The target is a DUF2384 domain-containing protein from Georgenia yuyongxinii, possibly a single domain of a longer chain. Its binding site combines helical surface, a neighbouring loop and the C-terminal tail.

Target sequence: MTQIEAWLLGEPPLHELVRLLNAHLGTTLVAALSGATVSTLAERWAVVDGLVPSPPEEERLRAAHRIWMQLAAAEGSDVARAWFIGTNPVLDGIAPVMALREGRTKDVQDAATAFTTGTWAD

The binder is an antibody Fv, which starts as: VH: EVQLVESGGGLVQPGGSLRLSCAASGFTISDYLMSWVRQAPGKGLEWVSVINREGKTKYADSVKGRFTISRHNSKNTLYLQMNSLRAEDTAVYYCARTGLRLMVWGQGTTVTVSS VL: DIVMTQSPSFLSASVGDRVTITCRASQGISWTLAWYQQKPGKAPKLLIYAAKFLKSGVPSRFSGSGSGTEFTLTISSLQPEDFATYYCQQLDYYMRLTFGQGTKLEIK

This is the structural model for those sequences.
Amino acid sequence: MTQIEAWLLGEPPLHELVRLLNAHLGTTLVAALSGATVSTLAERWAVVDGLVPSPPEEERLRAAHRIWMQLAAAEGSDVARAWFIGTNPVLDGIAPVMALREGRTKDVQDAATAFTTGTWAD
Amino acid sequence: EVQLVESGGGLVQPGGSLRLSCAASGFTISDYLMSWVRQAPGKGLEWVSVINREGKTKYADSVKGRFTISRHNSKNTLYLQMNSLRAEDTAVYYCARTGLRLMVWGQGTTVTVSS
Amino acid sequence: DIVMTQSPSFLSASVGDRVTITCRASQGISWTLAWYQQKPGKAPKLLIYAAKFLKSGVPSRFSGSGSGTEFTLTISSLQPEDFATYYCQQLDYYMRLTFGQGTKLEIK
């Protein structure tokens, strides 16, 4: 079991999860994928005892973090970042960040798993 | 150190068969997408086959029905069974751990199909 | 299926020259493109992955750029060891590898 997998099983504090996402994707993309209308919310979510995301925003942020850890473990952070912003035919030609914003968290998780395992639909 | 070492190449008559092996070290092959890629003399690189982590396979049209990719997880070895060989199958065959940053190639094994 | 077309197929250049090799995809690919160097009798060596990221240990004179259907590999100042054949390659979302036909770079 990797350090990352052990941490995910213990569920990190939300502000640390957001801080990690901000460092790798930037606050603009993190706010966008969460469904937020204001990009500065991603900074405020990353602060100890800061603002708390809404339940839908938290769901998207936690999904993004799991997907990030999976992709980065498989191919490194550069590839993981490119995957989040690149158009994806499995997601009907949109980027994973936009699909997350639309609330399609299961679809994005499935796309990430297909990417890392080489699984293809029949 | 991650390494892939191919073996099993040789001279074979048209219609014959060969099995190529690819021994992997430094990683577990069942955790990765594994591919065969070939290169005919003086020609470019051509994808042949892939096996994914679930064991599902795909083949280039030129080899479909004649070649079978497989692996033996406890031996950490990838295989390519080549049947009904043709002159156009003459090539250096490379084993590859398929990925983006994690892409790794073996050194190749030569298959010559000639009368 | 995606077809990858490289240009030029053949290039003659001198040590110290700046060289650009182009790869065009028949359909848009956004980021999965890789560049390889291959010397005679050797396996391909990964230079650039995901269109622009330099593989560890590859000299900084190599760079990649592009998106969509057009991608470039640039060598800013050729060295004697850079004379080789170069391939672009994409990995589609169904895990098939597609290679360009190659660009042979020779010393002038």
């Amino acid at each position: 079991m990797t350090q990352i997998e052990a941490w995910l099983l213990g569920e990190p504090p939300l502000h640390e999860l957001v801080r990690l996402l901000n460092a790798h994707l930037g606050t603009t993309l993190v706010a966008a994928l969460s469904g937020a209308t204001v990009s500065t919310l991603a900074e405020r979510w990353a602060v100890v005892d800061g603002l708390v995301p809404s339940p839908p925003e938290e769901e998207r942020l936690r999904a993004a973090h799991r997907i990030w850890m999976q992709l980065a473990a498989a191919e490194g952070s550069d590839v993981a970042r490119a995957w989040f912003i690149g158009t994806n035919p499995v997601l009907d030609g949109i980027a994973p960040v936009m699909a997350l914003r639309e609330g399609r968290t299961k679809d994005v998780q499935d796309a990430a798993t297909a990417f890392t395992t080489g699984t293809w639909a029949d | 150190e991650v390494q892939l070492v191919e073996s099993g190449g040789g001279l074979v008559q048209p219609g014959g068969s060969l099995r190529l092996s690819c021994a992997a070290s430094g990683f577990t092959i069942s955790d990765y997408l594994m591919s065969w890629v070939r290169q005919a003399p003086g020609k470019g690189l051509e994808w042949v086959s892939v096996i994914n982590r679930e064991g599902k396979t795909k083949y280039a049209d030129s080899v479909k029905g004649r070649f079978t990719i497989s692996r033996h997880n406890s031996k950490n070895t990838l295989y390519l069974q080549m049947n009904s060989l043709r002159a156009e199958d003459t090539a250096v065959y490379y084993c590859a751990r398929t990925g983006l940053r994690l892409m790794v190639w073996g050194q190749g094994t030569t298959v010559t199909v000639s009368s | 299926d995606i077809v990858m077309t490289q240009s030029p197929s053949f290039l003659s250049a001198s040590v110290g020259d700046r060289v650009t090799i182009t790869c065009r995809a028949s359909q848009g690919i956004s980021w999965t493109l890789a560049w390889y160097q291959q010397k005679p009798g050797k396996a391909p060596k990964l230079l650039i992955y995901a269109a622009k990221f330099l593989k560890s240990g590859v000299p900084s004179r190599f760079s990649g750029s592009g998106s969509g259907t057009e991608f470039t590999l640039t060598i800013s100042s050729l060295q004697p060891e850079d004379f080789a054949t170069y391939y672009c390659q994409q990995l589609d979302y169904y895990m098939r590898l597609t290679f360009g036909q190659g660009t042979k770079l020779e010393i002038k």

Residues are numbered sequentially along each chain. H: and L: mark the heavy and light chains, and unprefixed residues belong to the target. Initially, CDR-H3 lies against Glu75 and Val79, CDR-H2 follows the tail from Thr117 to Trp120, and the light chain reaches from Asp78 to Val90. All structures and binding outcomes here are computed, not measured. Each round modifies the best design so far, called the incumbent.

Round 1 assesses H:Leu102Arg, and the binder is predicted to outperform the starting design. In CDR-H3, leucine packs against Glu75 and hydrogen-bonds to it through the main chain. Arginine keeps these contacts, touches Ala74, forms a salt bridge with Glu75 and hydrogen-bonds to the Thr116 backbone. Its length and positive charge probably let it link these separate parts of the site. The variant becomes the incumbent.

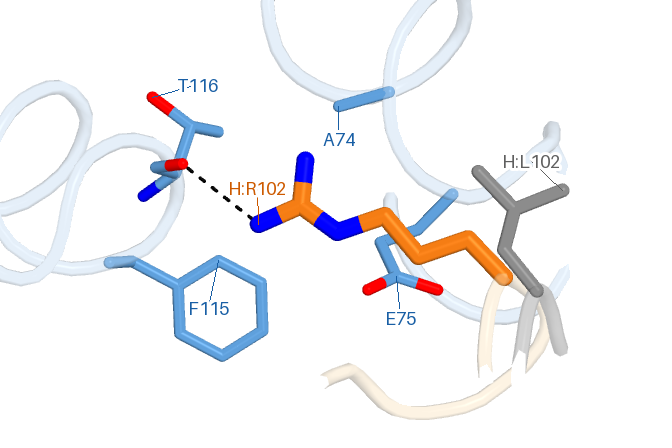
H:Leu102Arg beside Ala74, Glu75, Phe115 and Thr116, with the old side chain gray, the new one orange and target residues blue. Here and below, any dashes link polar atoms that lie close in one sampled model; the text follows the consensus of the predictions, so the two can differ.

As a result of H:Arg102Gln in round 2, predicted affinity falls. Glutamine still hydrogen-bonds to Glu75, but the salt bridge and the contacts with Ala74 and Thr116 disappear. Polarity alone seems insufficient here, and arginine stays.

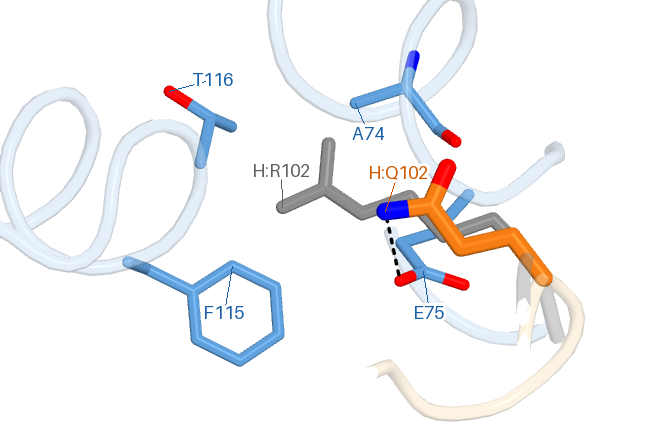
H:Arg102Gln beside Ala74, Glu75, Phe115 and Thr116.

In round 3, the H:Asn52Met variant is severely impaired in predicted binding. This CDR-H2 asparagine hydrogen-bonds to the Gly118 backbone while nestling against Gly118 and Trp120. Methionine is longer and cannot donate that bond, which may explain the loss, although the variant cannot be placed on the target reliably enough to tell. It is rejected.

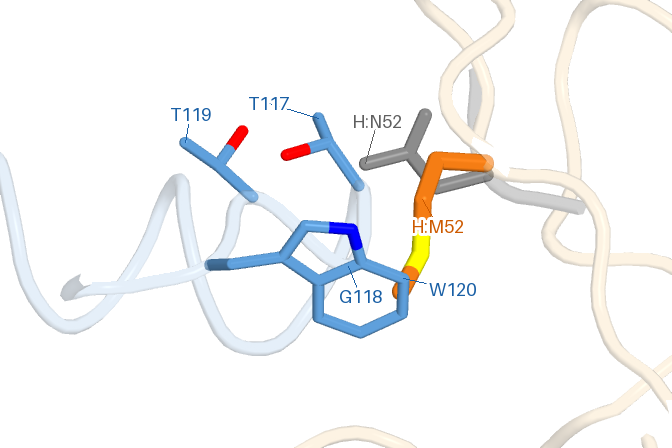
H:Asn52Met overlaid on the incumbent's pose, with Thr117, Gly118, Thr119 and Trp120.

Round 4's substitution, L:Tyr93Phe, is expected to improve binding. The CDR-L3 tyrosine rests on Pro89, Val90 and Ala121 without hydrogen-bonding to the target, whereas phenylalanine settles against Asn88 and Pro89. Removing a hydroxyl that has no partner on the target plausibly lowers the cost of burying the ring. Phenylalanine is carried forward.

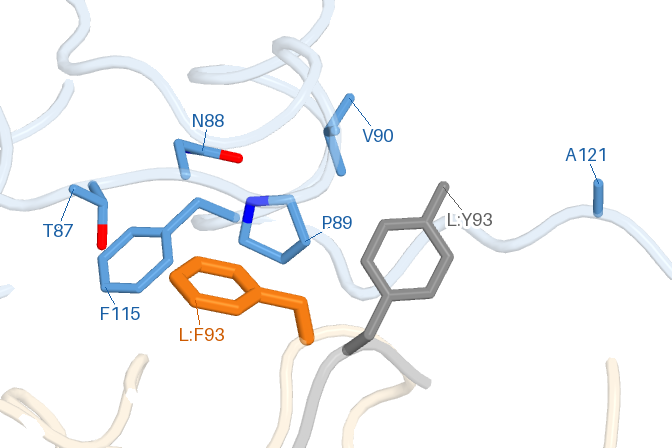
L:Tyr93Phe beside the Thr87 to Val90 loop, Phe115 and Ala121.

For H:Thr57Asn in round 5, the predicted outcome against the incumbent is a wash. Either side chain only grazes Trp120 from CDR-H2, and the loss of packing between L:Ile29 and Pro89 has no evident cost. Threonine is retained.

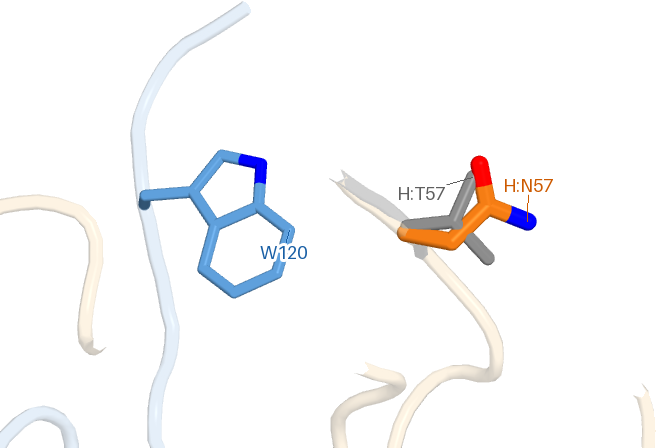
H:Thr57Asn beside Trp120.

Round 6 assesses H:Arg53Gln/H:Leu100Tyr, and the modelled binder outperforms the incumbent. In CDR-H2, arginine packs on Thr117; glutamine does too, while hydrogen-bonding to the Thr116 backbone and pairing main chain to main chain with Thr117. In CDR-H3, tyrosine preserves leucine's backbone bond to Glu75 and its contacts with Val79 and Phe115, and the larger ring also lies against Glu75.

Elsewhere, L:Trp31 gains a hydrogen bond to the Ala82 backbone and L:Tyr94 meets Val90, while L:Ile29 leaves Pro89. Neither substitution can be credited separately, and both enter the incumbent.

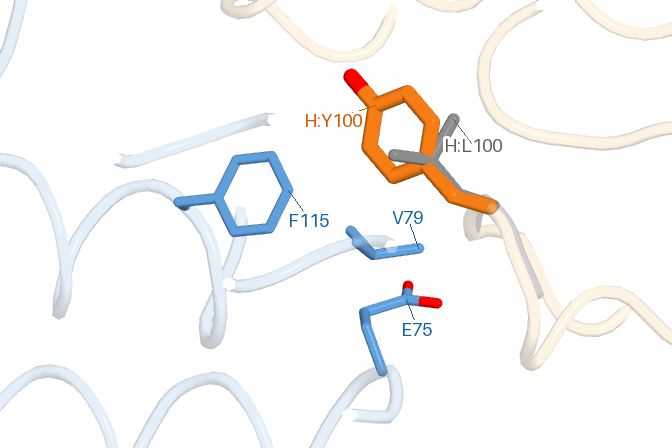
H:Leu100Tyr beside Glu75, Val79 and Phe115.

With L:Phe53Asn in round 7, predicted affinity is neither gained nor lost. Both residues lean on Asp78 from CDR-L2, so this contact apparently does not require an aromatic ring. The incumbent stands.

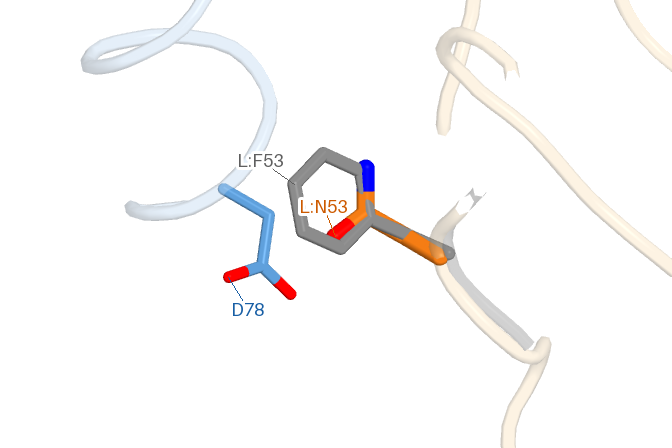
L:Phe53Asn beside Asp78.

In round 8, the L:Phe93Ile variant is essentially unchanged in computed binding. Phenylalanine now contacts Asn88, Pro89 and Phe115, of which isoleucine keeps only Pro89. Meanwhile L:Tyr94 loses Val90 and H:Glu54 gains packing on Thr119. Together with round 4, this suggests that a nonpolar group against Pro89 is sufficient. Phenylalanine remains.

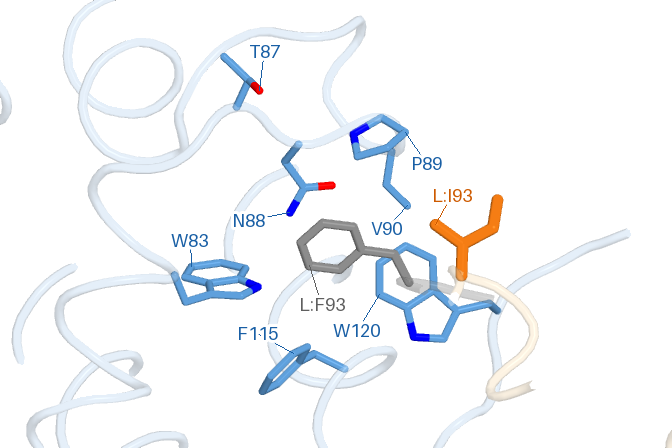
L:Phe93Ile beside Trp83, Asn88, Pro89, Phe115 and Trp120.

L:Tyr49Thr, in round 9, is expected to weaken binding. This framework tyrosine hydrogen-bonds to Asp78 and packs against Val79. Threonine also carries a hydroxyl but appears too short to deliver it, and merely brushes Val79. H:Arg101 trades its packing on Glu75 for a salt bridge with Asp78, evidently without making up the difference. Tyrosine is kept.

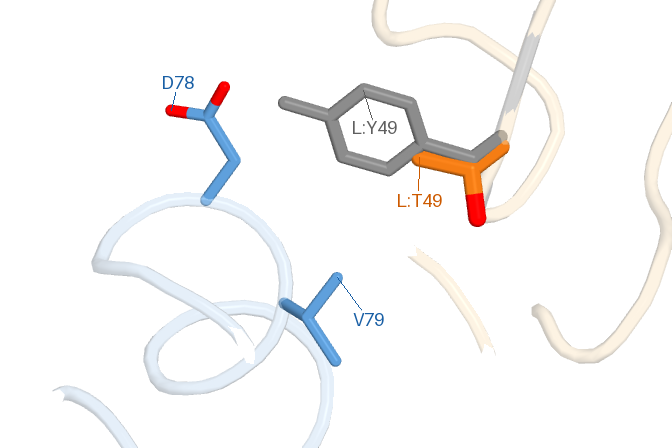
L:Tyr49Thr beside Asp78 and Val79.

The predicted outcome of H:Thr57Ser/L:Ser30Glu in round 10 is a draw with the incumbent. Serine at H:57 skims Trp120 as threonine does. In CDR-L1, the original serine scarcely reaches Gly86 and Thr87, whereas glutamate packs on both and hydrogen-bonds to the side chain and backbone of Thr87. L:Tyr94 loses Val90. The added bonds bring no net benefit, perhaps because they only replace bonds to water, and the pair is not adopted.

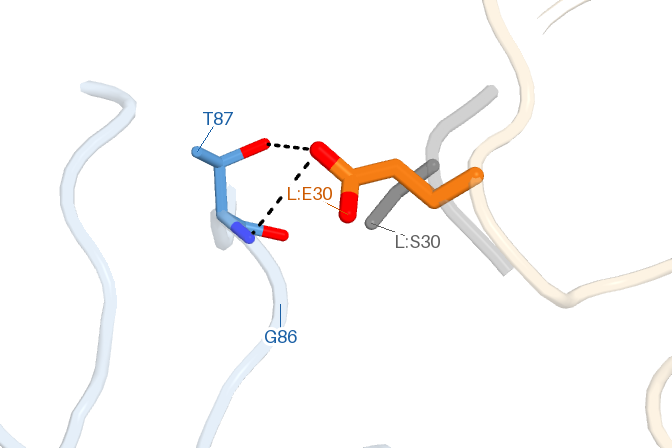
L:Ser30Glu beside Gly86 and Thr87.

Round 11 assesses H:Asn52Asp, and the binder is predicted to fall far below the incumbent. Aspartate has nearly the shape of asparagine but lacks its amide donor. It retains contact with Trp120 and loses both the packing and the hydrogen bond at Gly118. The backbone pairing of H:Gln53 with Thr117 also goes, as does the L:Tyr94 contact with Val90. Matching size is apparently not enough, and asparagine stays.

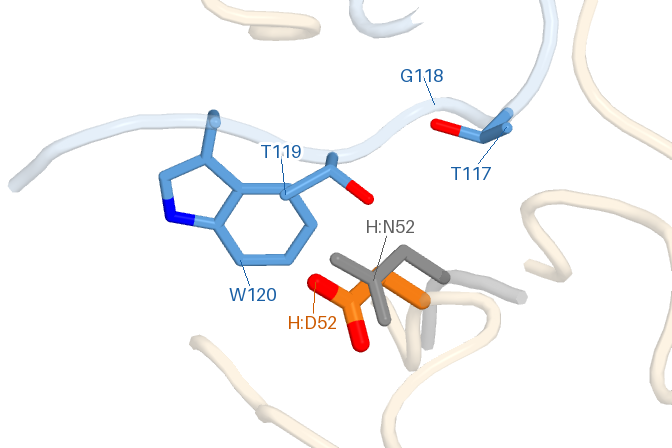
H:Asn52Asp beside Thr117, Gly118, Thr119 and Trp120.

As a result of H:Arg101Val in round 12, modelled affinity declines. The main-chain hydrogen bond from this CDR-H3 position to Glu75 survives, but valine does not pack on Glu75 as arginine does. Lost reach, and perhaps lost positive charge near an acidic surface, could account for the drop. Valine is discarded.

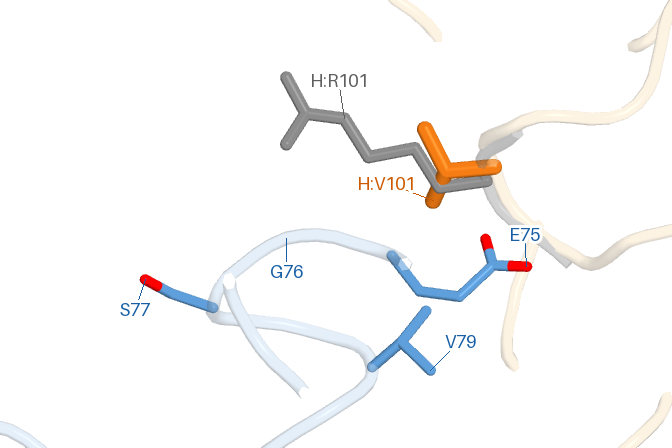
H:Arg101Val beside Glu75, Gly76, Ser77 and Val79.

In round 13, predicted binding of the H:Arg102Tyr variant is badly impaired. No dependable arrangement of the complex emerges, so its contacts cannot be read. A rigid, neutral ring cannot reproduce arginine's salt bridge with Glu75 and may fit poorly between Glu75 and Thr116. The incumbent is unchanged.

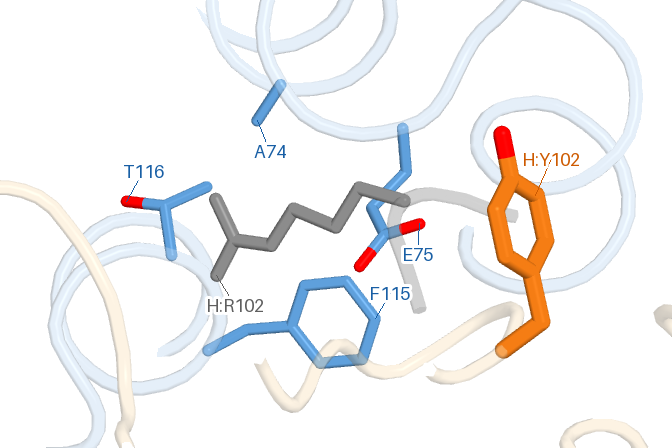
H:Arg102Tyr overlaid on the incumbent's pose, with Ala74, Glu75, Phe115 and Thr116.

Round 14's H:Asn52Phe is expected to weaken binding greatly. The ring touches Gly118 but gives up the hydrogen bond and the contact with Trp120. H:Lys56 and H:Lys58 also come off Trp120, and H:Gln53 loses its backbone pairing with Thr117, although H:Glu54 gains packing on Thr119. The methionine, aspartate and phenylalanine results together suggest that a small hydrogen-bond donor seats CDR-H2 on the tail. Asparagine is retained.

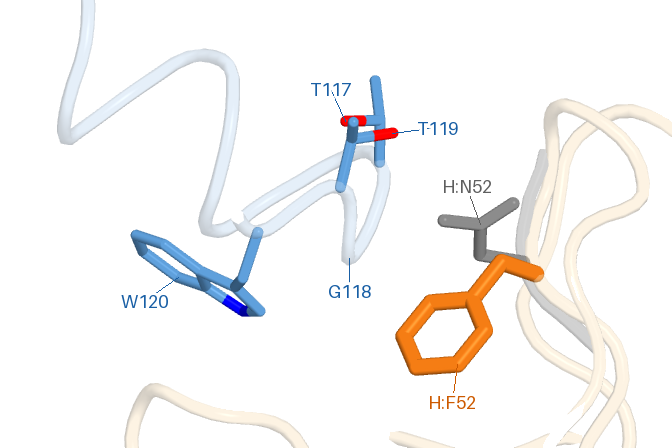
H:Asn52Phe beside Thr117, Gly118, Thr119 and Trp120.

For H:Gln53Leu in round 15, the computed outcome is level with the incumbent. Leucine keeps the packing and main-chain bond with Thr117 but drops the hydrogen bond to Thr116, which therefore appears dispensable. Glutamine remains in place.

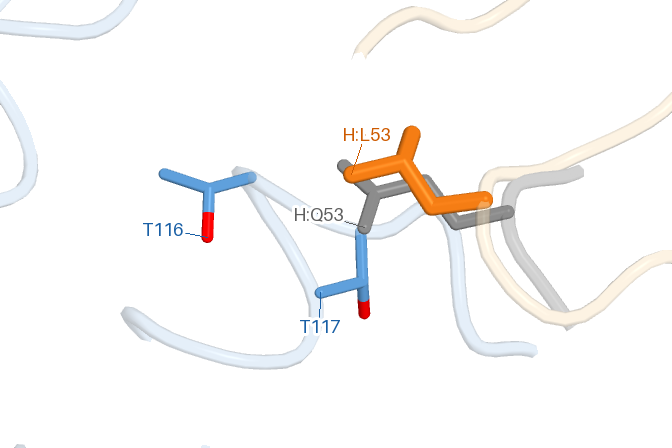
H:Gln53Leu beside Thr116 and Thr117.

Round 16 assesses H:Leu33Pro, and the binder is predicted to outperform the incumbent. From CDR-H1, leucine contacts Thr117 and Gly118, while proline contacts only Gly118. H:Lys56 gains a hydrogen bond to the Trp120 backbone. The compact ring may stiffen its loop or let the tail settle against CDR-H2, but the contacts alone do not establish why it helps. Proline is adopted.

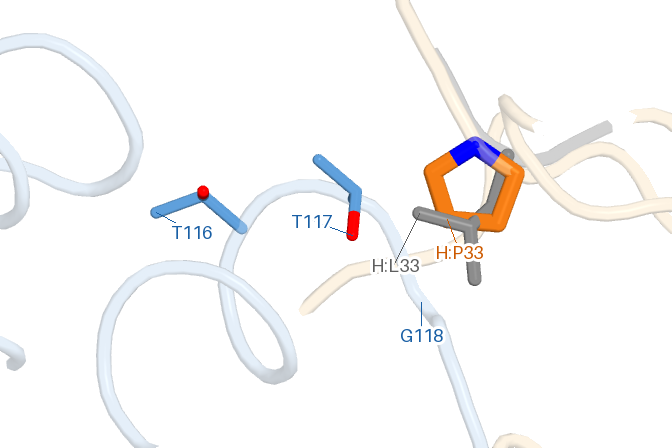
H:Leu33Pro beside Thr116, Thr117 and Gly118.

The best design overall carries H:Leu33Pro/H:Arg53Gln/H:Leu100Tyr/H:Leu102Arg/L:Tyr93Phe. Its interface is modelled with confidence, and its predicted binding is far better than that of the starting design.

Final sequence: VH: EVQLVESGGGLVQPGGSLRLSCAASGFTISDYPMSWVRQAPGKGLEWVSVINQEGKTKYADSVKGRFTISRHNSKNTLYLQMNSLRAEDTAVYYCARTGYRRMVWGQGTTVTVSS VL: DIVMTQSPSFLSASVGDRVTITCRASQGISWTLAWYQQKPGKAPKLLIYAAKFLKSGVPSRFSGSGSGTEFTLTISSLQPEDFATYYCQQLDFYMRLTFGQGTKLEIK

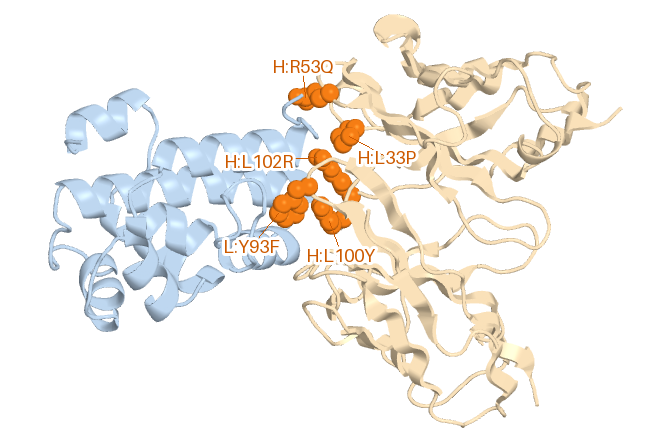
The whole final complex, with the target pale blue, the binder pale orange and side chains that differ from the start as orange spheres.

Against this target, the predictions favor long, positively charged side chains around Glu75: arginine at H:102 to bridge Glu75 and the Thr116 backbone, and arginine at H:101 to pack alongside. Along the tail they favor asparagine at H:52, bonded to the Gly118 backbone, and proline at H:33. Tyrosine at L:49 supplies the reach to bond with Asp78, and a nonpolar residue at L:93 suits Pro89. In the final model, H:Tyr100 and L:Trp31 cover Val79 and Phe115, while H:Val50, H:Lys56, H:Lys58 and L:Met95 surround Trp120 and H:Lys56 pairs with Asp122, though none of these is tested alone.

The models tolerate the alternatives tried at H:57, L:30 and L:53, and leucine at H:53, without rewarding them. They argue against shortening H:101 or L:49, and most strongly against a bulky or acidic residue at H:52 or an aromatic ring at H:102.